The target is Cse60, a sporulation protein from the Bacillaceae. Its site comprises one face of a helix, the loop that follows, and neighbouring strands. The binder is an antibody Fv.

Target sequence: MYEAKGFQSTDFAELIRIVNDFLGALEEGKLIDVKYNAVPLTVSMHTEYGVNPDTKYTAMIIIKK

Starting design: VH: EVQLVESGAEVKKPGSSVKVSCKASGYTFDDATIHWVRQAPGQGLEWMGGIFVFVDKTYYAQKFQGRVTITADESTSTAYMELSSLRSEDTAVYYCARHDINSSALFDVWGQGTTVTVSS VL: QSALTQPASVSGSLGQSVTISCTGTSSNFGGDHYISWYQQHPGKAPNLMIYETKRQSGVSNRFSGSKSGNTASLTISGLQAEDEADYYCSSHKGSPNVVFGGGTKLTVL

Predicted complex (target, then binder):
Amino acid sequence: MYEAKGFQSTDFAELIRIVNDFLGALEEGKLIDVKYNAVPLTVSMHTEYGVNPDTKYTAMIIIKK
Amino acid sequence: EVQLVESGAEVKKPGSSVKVSCKASGYTFDDATIHWVRQAPGQGLEWMGGIFVFVDKTYYAQKFQGRVTITADESTSTAYMELSSLRSEDTAVYYCARHDINSSALFDVWGQGTTVTVSS
Amino acid sequence: QSALTQPASVSGSLGQSVTISCTGTSSNFGGDHYISWYQQHPGKAPNLMIYETKRQSGVSNRFSGSKSGNTASLTISGLQAEDEADYYCSSHKGSPNVVFGGGTKLTVL
Repeated sequence: MYEAKGFQSTDFAELIRIVNDFLGALEEGKLIDVKYNAVPLTVSMHTEYGVNPDTKYTAMIIIKK
Repeated sequence: EVQLVESGAEVKKPGSSVKVSCKASGYTFDDATIHWVRQAPGQGLEWMGGIFVFVDKTYYAQKFQGRVTITADESTSTAYMELSSLRSEDTAVYYCARHDINSSALFDVWGQGTTVTVSS
Repeated sequence: QSALTQPASVSGSLGQSVTISCTGTSSNFGGDHYISWYQQHPGKAPNLMIYETKRQSGVSNRFSGSKSGNTASLTISGLQAEDEADYYCSSHKGSPNVVFGGGTKLTVL
């Protein structure tokens, strides 16, 4: 059986840390794939403290349960 | 509101075992790891071990390997820590604490602590 | 005998700043280890203040954290009476081990 686990952060270093924490706990042979995407933030992520277009970093990890 | 609520205080004799529960609420239980940290009177914090619920993997500090068993019951959102072969130096407050796997913030929520007293 | 070294006590006057250090080794404090700071008042559970250099939600901006090499620092500015507490650092890497410092008692004069 396959399952997807998704993670996201606006801090790339944080995303890498939470992904590494998850991968480190995963039993050998259970990892199938990691899908990465970086998405520019738009109207839905309005920055009232100034013009600061942020990026949302996402990872989807496909695992064999 | 995210909460961890621990079981009540225990008084135990040397050589016996204690099992402390930690009931979680306010979040999806398998989206965190649950850890156990103890504090002897007047002493510092000591990590004992933890469980990564989503992958059902346990970790133990070397000092406690063989004496501690950490489990979780997803149906009741409860983690357990059992410490065996108790000695007087195991007298301490036992905390559970969580690490949300969606965050790098370690132990953002703590239980209230369970006092375990080991006396003859 | 904790794996991370903290001073046993520090003191500062109301309104001043203090810095609490936390020093480890390359094996428990290297660049890939996550450092956190906790405040503990007597009879209470620890409370997360800083993880890496970020403040936990609800924590005053008087608290800040930094890390250089194998030393992390917690700085508390504008000392207030309620800052009098025990402070612990921790280090972890991924899932397995968490180590704590021995703790620092902060006295506000």

All structures and binding outcomes here come from computational prediction rather than measurement. Numbering is sequential along each chain; binder residues are marked heavy or light, and unmarked residues belong to the target. Each trial alters the template, meaning the best design so far, and its swaps are carried forward only where stated.

The first trial is heavy Lys57Arg, at a CDR-H2 lysine resting against Ala25 at the end of the helix. If we introduce this swap, we see tighter predicted binding, and it enters the template. The arginine hydrogen-bonds to the backbone of Ala25 and Leu26 and lies against Leu26 and Glu27. Its guanidinium group probably suits the carbonyls exposed where a helix ends.

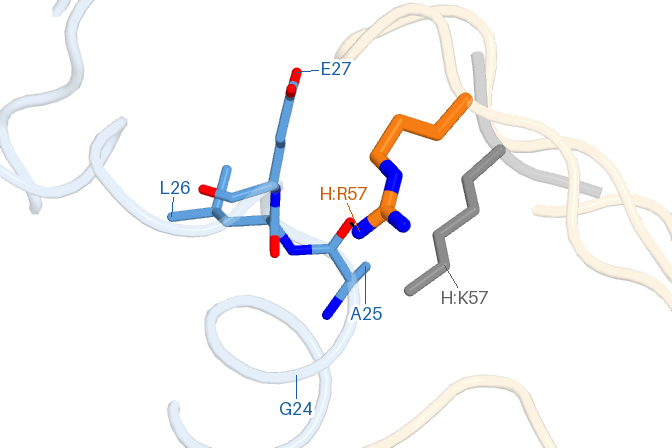
Heavy Lys57Arg beside target Gly24, Ala25, Leu26 and Glu27, with the old side chain gray, the new one orange and target residues blue. Throughout, dashed lines are the polar contacts of just the one model drawn; the discussion ignores those that don't recur across predictions.

The next trial combines heavy Phe54Trp, light His33Tyr and light His92Val. The phenylalanine contacts Glu3, Lys5 and Phe22, light His33 grazes Arg17, and light His92 hydrogen-bonds to Asp21. When binding is examined, the result is a predicted loss relative to the template. Tryptophan keeps the old contacts and adds Ile63, but neither new light residue engages the target. Losing the Asp21 bond may contribute.

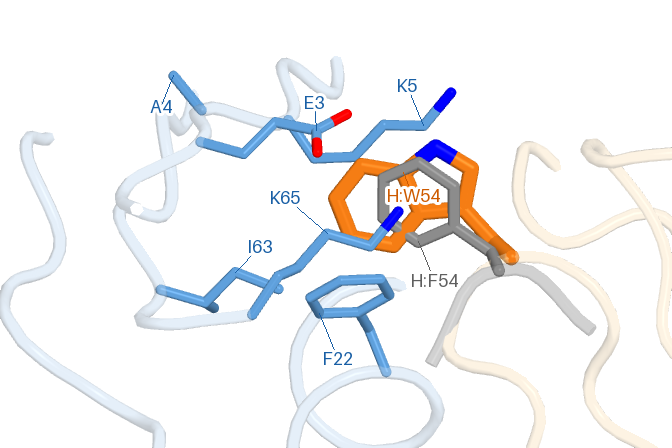
Heavy Phe54Trp among target Glu3, Lys5, Phe22, Ile63 and Lys65.

Light Ile35Leu alters a CDR-L1 residue with no lasting target contact. With this swap, the modelled binder appears to bind just as tightly. Leucine also stays off the target, which probably explains the indifference.

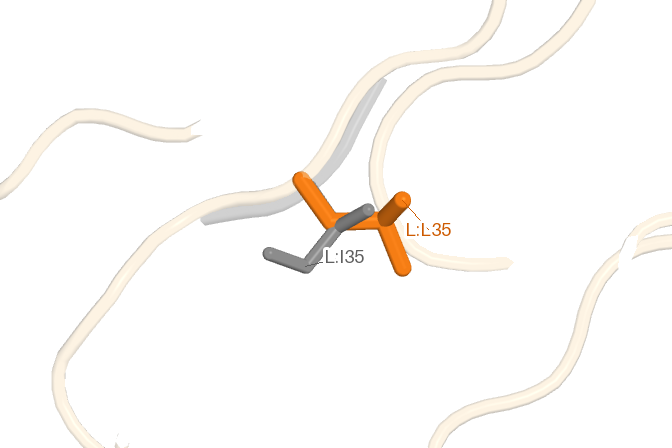
Light Ile35Leu, with no target residue near enough to draw.

Heavy Phe54Asn is tried with light Tyr34Glu and light His92Lys. These replace the ring against Glu3, Lys5 and Phe22, a tyrosine that touches Arg17 and bonds to Asn20, and the histidine bonded to Asp21. Relative to the template, the variant is predicted to bind worse. Asparagine keeps only a backbone hydrogen bond to Lys65. The lysine forms a salt bridge with Asp21, but the glutamate brings a like charge near it. Lost packing and repulsion may outweigh the bridge.

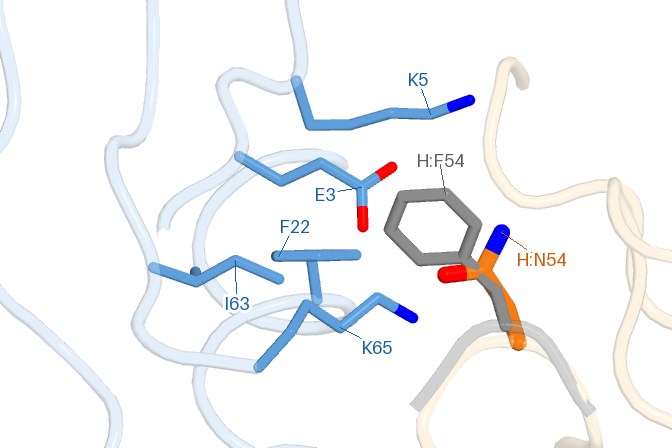
Heavy Phe54Asn with target Glu3, Lys5, Phe22 and Lys65.

Heavy Phe54Glu removes that same ring on its own. If we introduce it, we see looser predicted binding. Glutamate only brushes Lys5 and Phe22, and the bond to Lys65 disappears. Despite the nearby lysines, this patch seems to prefer a broad nonpolar surface to a negative charge.

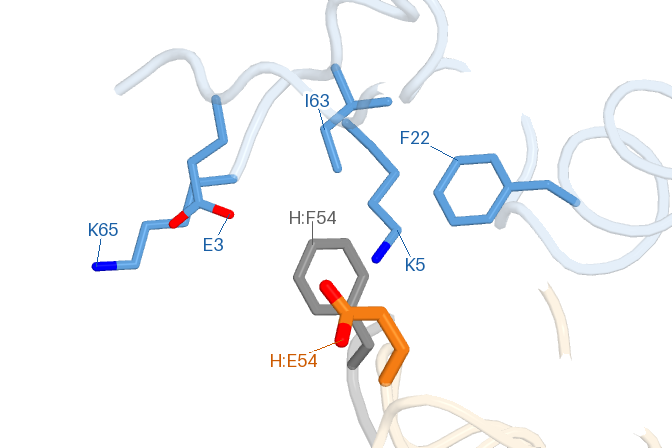
Heavy Phe54Glu with target Glu3, Lys5, Phe22 and Lys65.

Another trial joins heavy Phe52Tyr, heavy Ser104Phe and light Glu52Pro. The original phenylalanine covers Phe22 and Ala25, the serine bonds to Glu14 and touches Arg17, and the glutamate forms a salt bridge with Arg17. The computed result is a loss in binding. Tyrosine preserves its predecessor's contacts, while heavy Phe104 lies over Glu14, Arg17 and Ile18. The serine's hydrogen bond and the salt bridge are gone, and added packing apparently cannot replace them.

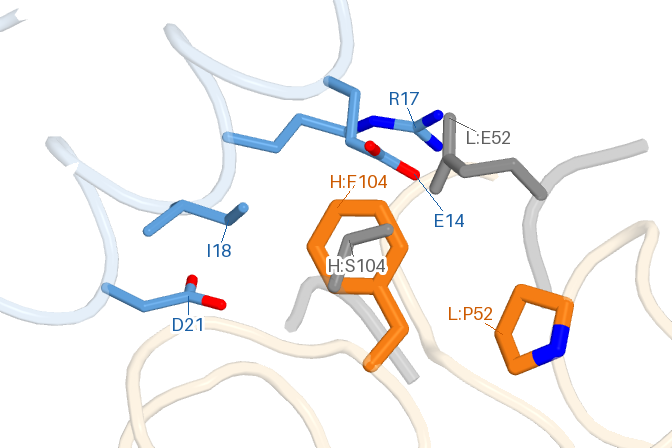
Heavy Ser104Phe and light Glu52Pro near target Glu14, Arg17, Ile18 and Asp21.

Heavy Arg57Phe, heavy Ser104Leu and light Tyr34Gln replace hydrogen-bond partners of the Ala25–Leu26 backbone, Glu14 and Asn20, respectively. With these swaps, the binder is predicted to bind far less tightly. The complex cannot be modelled reliably, so no new contacts are available to explain the drop.

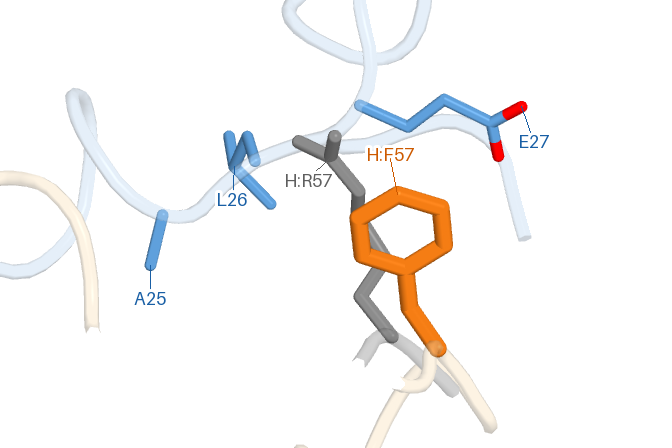
Heavy Arg57Phe with target Ala25, Leu26 and Glu27.

Heavy Tyr59Asn shortens a residue that leans on Ala25 and bonds to its backbone. Relative to the template, it is expected to bind worse. Asparagine makes no stable contact, probably because it cannot span the distance to the helix end.

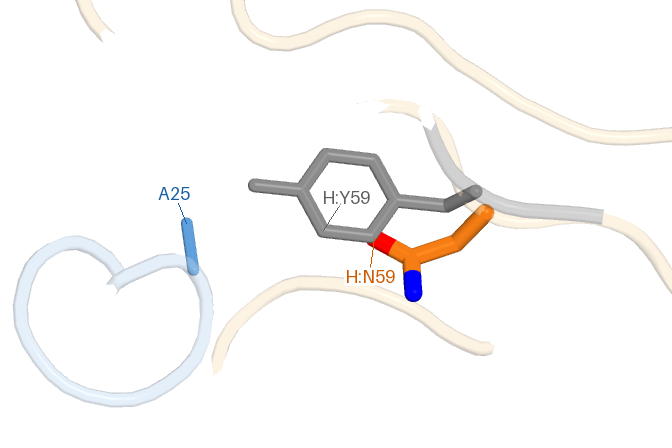
Heavy Tyr59Asn with target Ala25.

Heavy Ser104Tyr changes only the CDR-H3 serine that bonds to Glu14 and touches Arg17. If we make this swap, predicted binding loosens. Tyrosine contacts both residues but loses the hydrogen bond, suggesting that a hydroxyl here must sit close to the backbone.

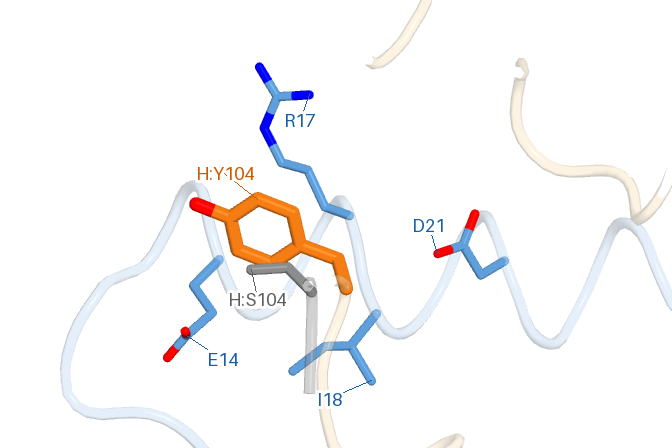
Heavy Ser104Tyr beside target Glu14, Arg17, Ile18 and Asp21.

Light Ser95Ala trims a CDR-L3 residue that skims Asp21 and Gly24. When binding is examined, the prediction is parity with the template. Alanine still grazes Gly24, so the hydroxyl seems dispensable.

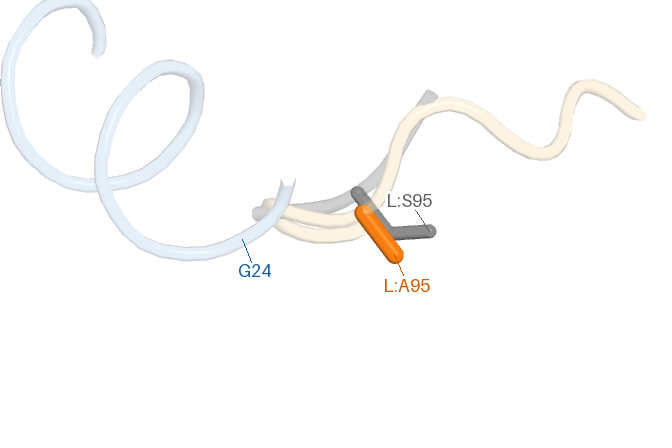
Light Ser95Ala near target Gly24.

Heavy Val55Ile accompanies light Gly94Arg and light Pro96Arg. The valine contacts Phe22 and Leu26, the glycine bonds backbone to backbone with Gly24, and the proline brushes Gly24 and Ala25. With these swaps, the modelled binder appears to bind less tightly. Isoleucine meets Ala25 and Leu26, and the arginines bond to the backbone of Asn20 and Gly24. The backbone bond from light position 94 shifts to Asp21, which loses its bond to light His92. The larger residues may unsettle CDR-L3.

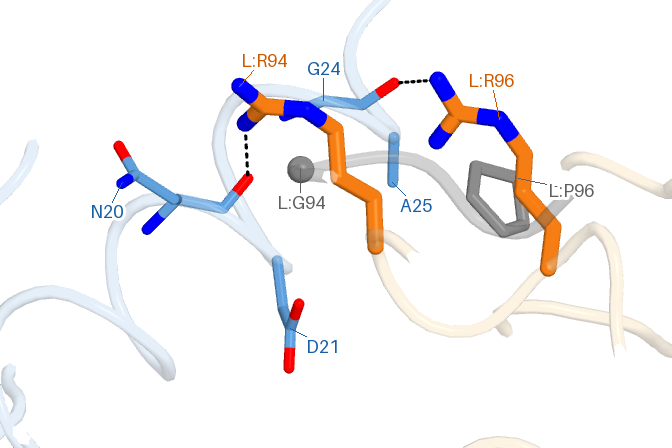
Light Gly94Arg and light Pro96Arg along target Asn20, Asp21, Gly24 and Ala25.

Heavy Ala105Gly and heavy Leu106Pro, both off the target, are combined with light Tyr34Arg, where tyrosine contacts Arg17 and Asn20. Relative to the template, this variant is predicted to bind better, and all three swaps are kept. The new arginine forms a salt bridge with Asp21 and lies against Arg17 despite their like charges. The glycine and proline make no lasting contact but may reshape CDR-H3, where heavy Asn102 now bonds to Lys5 and the heavy Ser104 backbone to Glu14. No single swap can be credited.

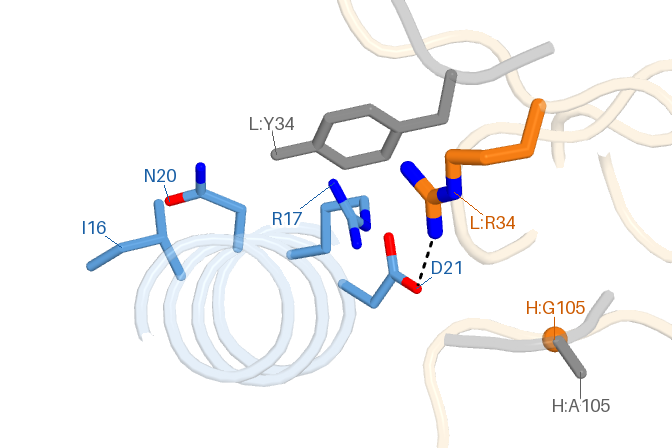
Light Tyr34Arg and heavy Ala105Gly with target Arg17, Asn20 and Asp21.

Heavy Val55Leu is tried with heavy Ser103Thr and light Ser95Ala. The valine rests on Phe22 and Leu26, the heavy serine skims Glu14 and Ile18, and the light serine skims Gly24. If we introduce all three, we see tighter predicted binding, and they join the template. Leucine spans Phe22, Ala25 and Leu26, while threonine stays peripheral and alanine makes no stable contact. Fuller hydrophobic coverage is a plausible reason, although the leucine is not tested alone.

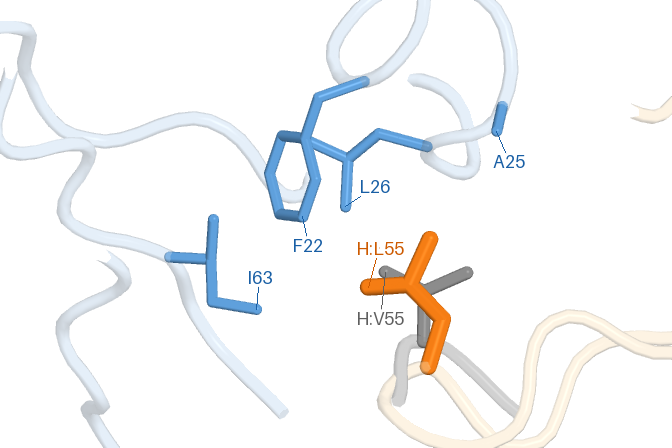
Heavy Val55Leu among target Phe22, Ala25, Leu26 and Ile63.

Heavy Leu55Arg places a charge where leucine covers Phe22, Ala25 and Leu26. The computed result is a large loss in binding. Arginine forms salt bridges with Glu3 and Glu27 but leaves Phe22 and Ala25, and hydrogen bonds to Lys65 and Glu14 vanish elsewhere. Ion pairs seem a poor substitute for this nonpolar packing.

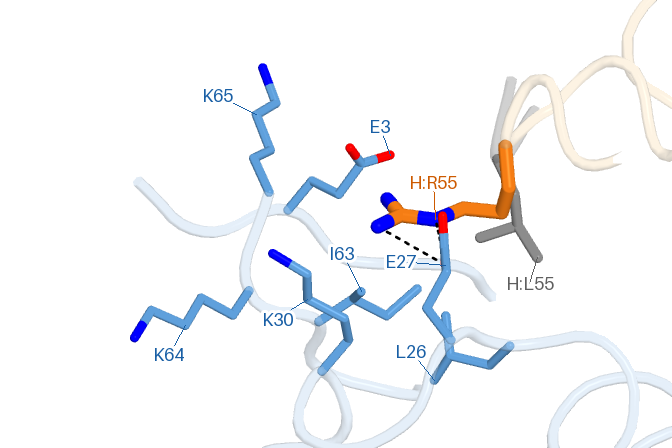
Heavy Leu55Arg with target Glu3, Leu26, Glu27 and Lys65.

Light Gly94Leu adds a side chain where the backbone now bonds to Asp21. With this swap, the modelled binder appears to bind far less tightly. Leucine touches Asn20 and Asp21, but the backbone bond is lost, as are the bonds from heavy Ser104 to Glu14. Its bulk probably prevents a close approach to the helix.

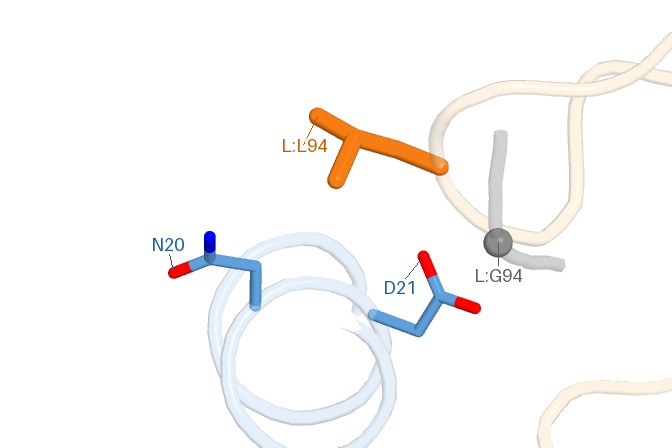
Light Gly94Leu beside target Asn20 and Asp21.

Heavy Leu55Ile, light Gly94Arg and light Pro96Arg replace the leucine over Phe22, Ala25 and Leu26, the glycine bonded to Asp21, and the proline grazing Gly24. Relative to the template, the variant is expected to bind worse. Isoleucine keeps the leucine's partners, and the arginines again reach the backbone of Asn20 and Gly24, but the Asp21 bond is absent. Replacing the glycine may be responsible, though the other swaps could contribute.

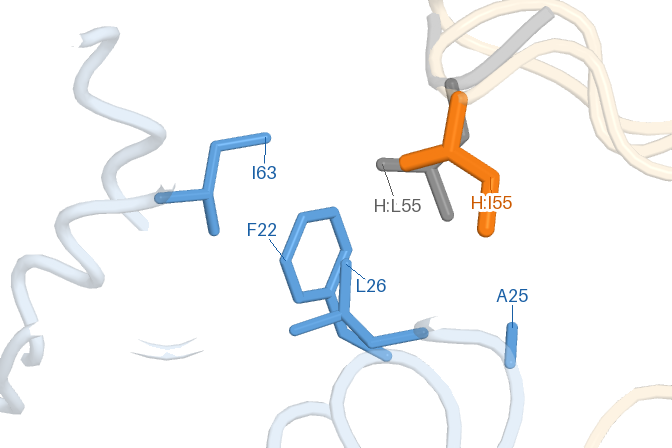
Heavy Leu55Ile among target Phe22, Ala25, Leu26 and Ile63.

The best design overall carries heavy Val55Leu, Lys57Arg, Ser103Thr, Ala105Gly and Leu106Pro, with light Tyr34Arg and Ser95Ala. Its interface is modelled with confidence, and it is predicted to bind far better than the start.

Final design: VH: EVQLVESGAEVKKPGSSVKVSCKASGYTFDDATIHWVRQAPGQGLEWMGGIFVFLDRTYYAQKFQGRVTITADESTSTAYMELSSLRSEDTAVYYCARHDINTSGPFDVWGQGTTVTVSS VL: QSALTQPASVSGSLGQSVTISCTGTSSNFGGDHRISWYQQHPGKAPNLMIYETKRQSGVSNRFSGSKSGNTASLTISGLQAEDEADYYCSSHKGAPNVVFGGGTKLTVL

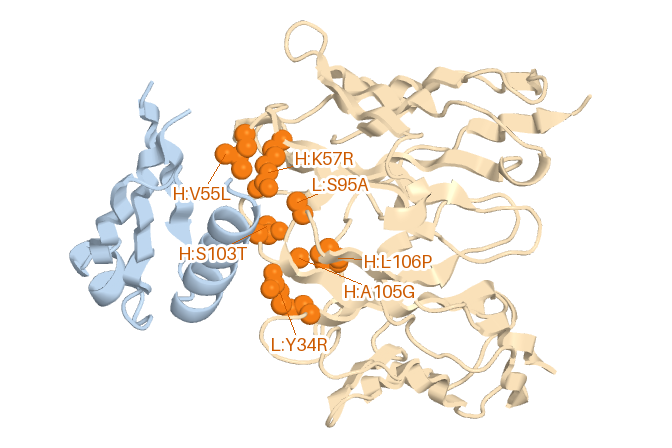
The whole final complex, with the target pale blue, the binder pale orange and side chains that differ from the start as orange spheres.

The predictions favor a binder that covers Phe22, Ala25 and Leu26 with nonpolar side chains: phenylalanines at heavy 52 and 54, and leucine at heavy 55. Beside these, they favor long hydrogen-bond donors, heavy Arg57 and heavy Tyr59, that reach the backbone at the helix end. Along the helix, the preference is for small residues that bond at close range, heavy Ser104 to Glu14 and light Gly94 to Asp21. Light Arg34 also pairs with Asp21, though it is favored only as tested, alongside heavy Gly105 and heavy Pro106. On the strand, heavy Asp31 meets Lys5 and heavy Ile101 meets Phe7, but neither is varied. The predictions argue against polar or charged replacements at heavy 54 and 55, a short side chain at heavy 59, and bulk at heavy 104 or light 94, even when such swaps create new contacts.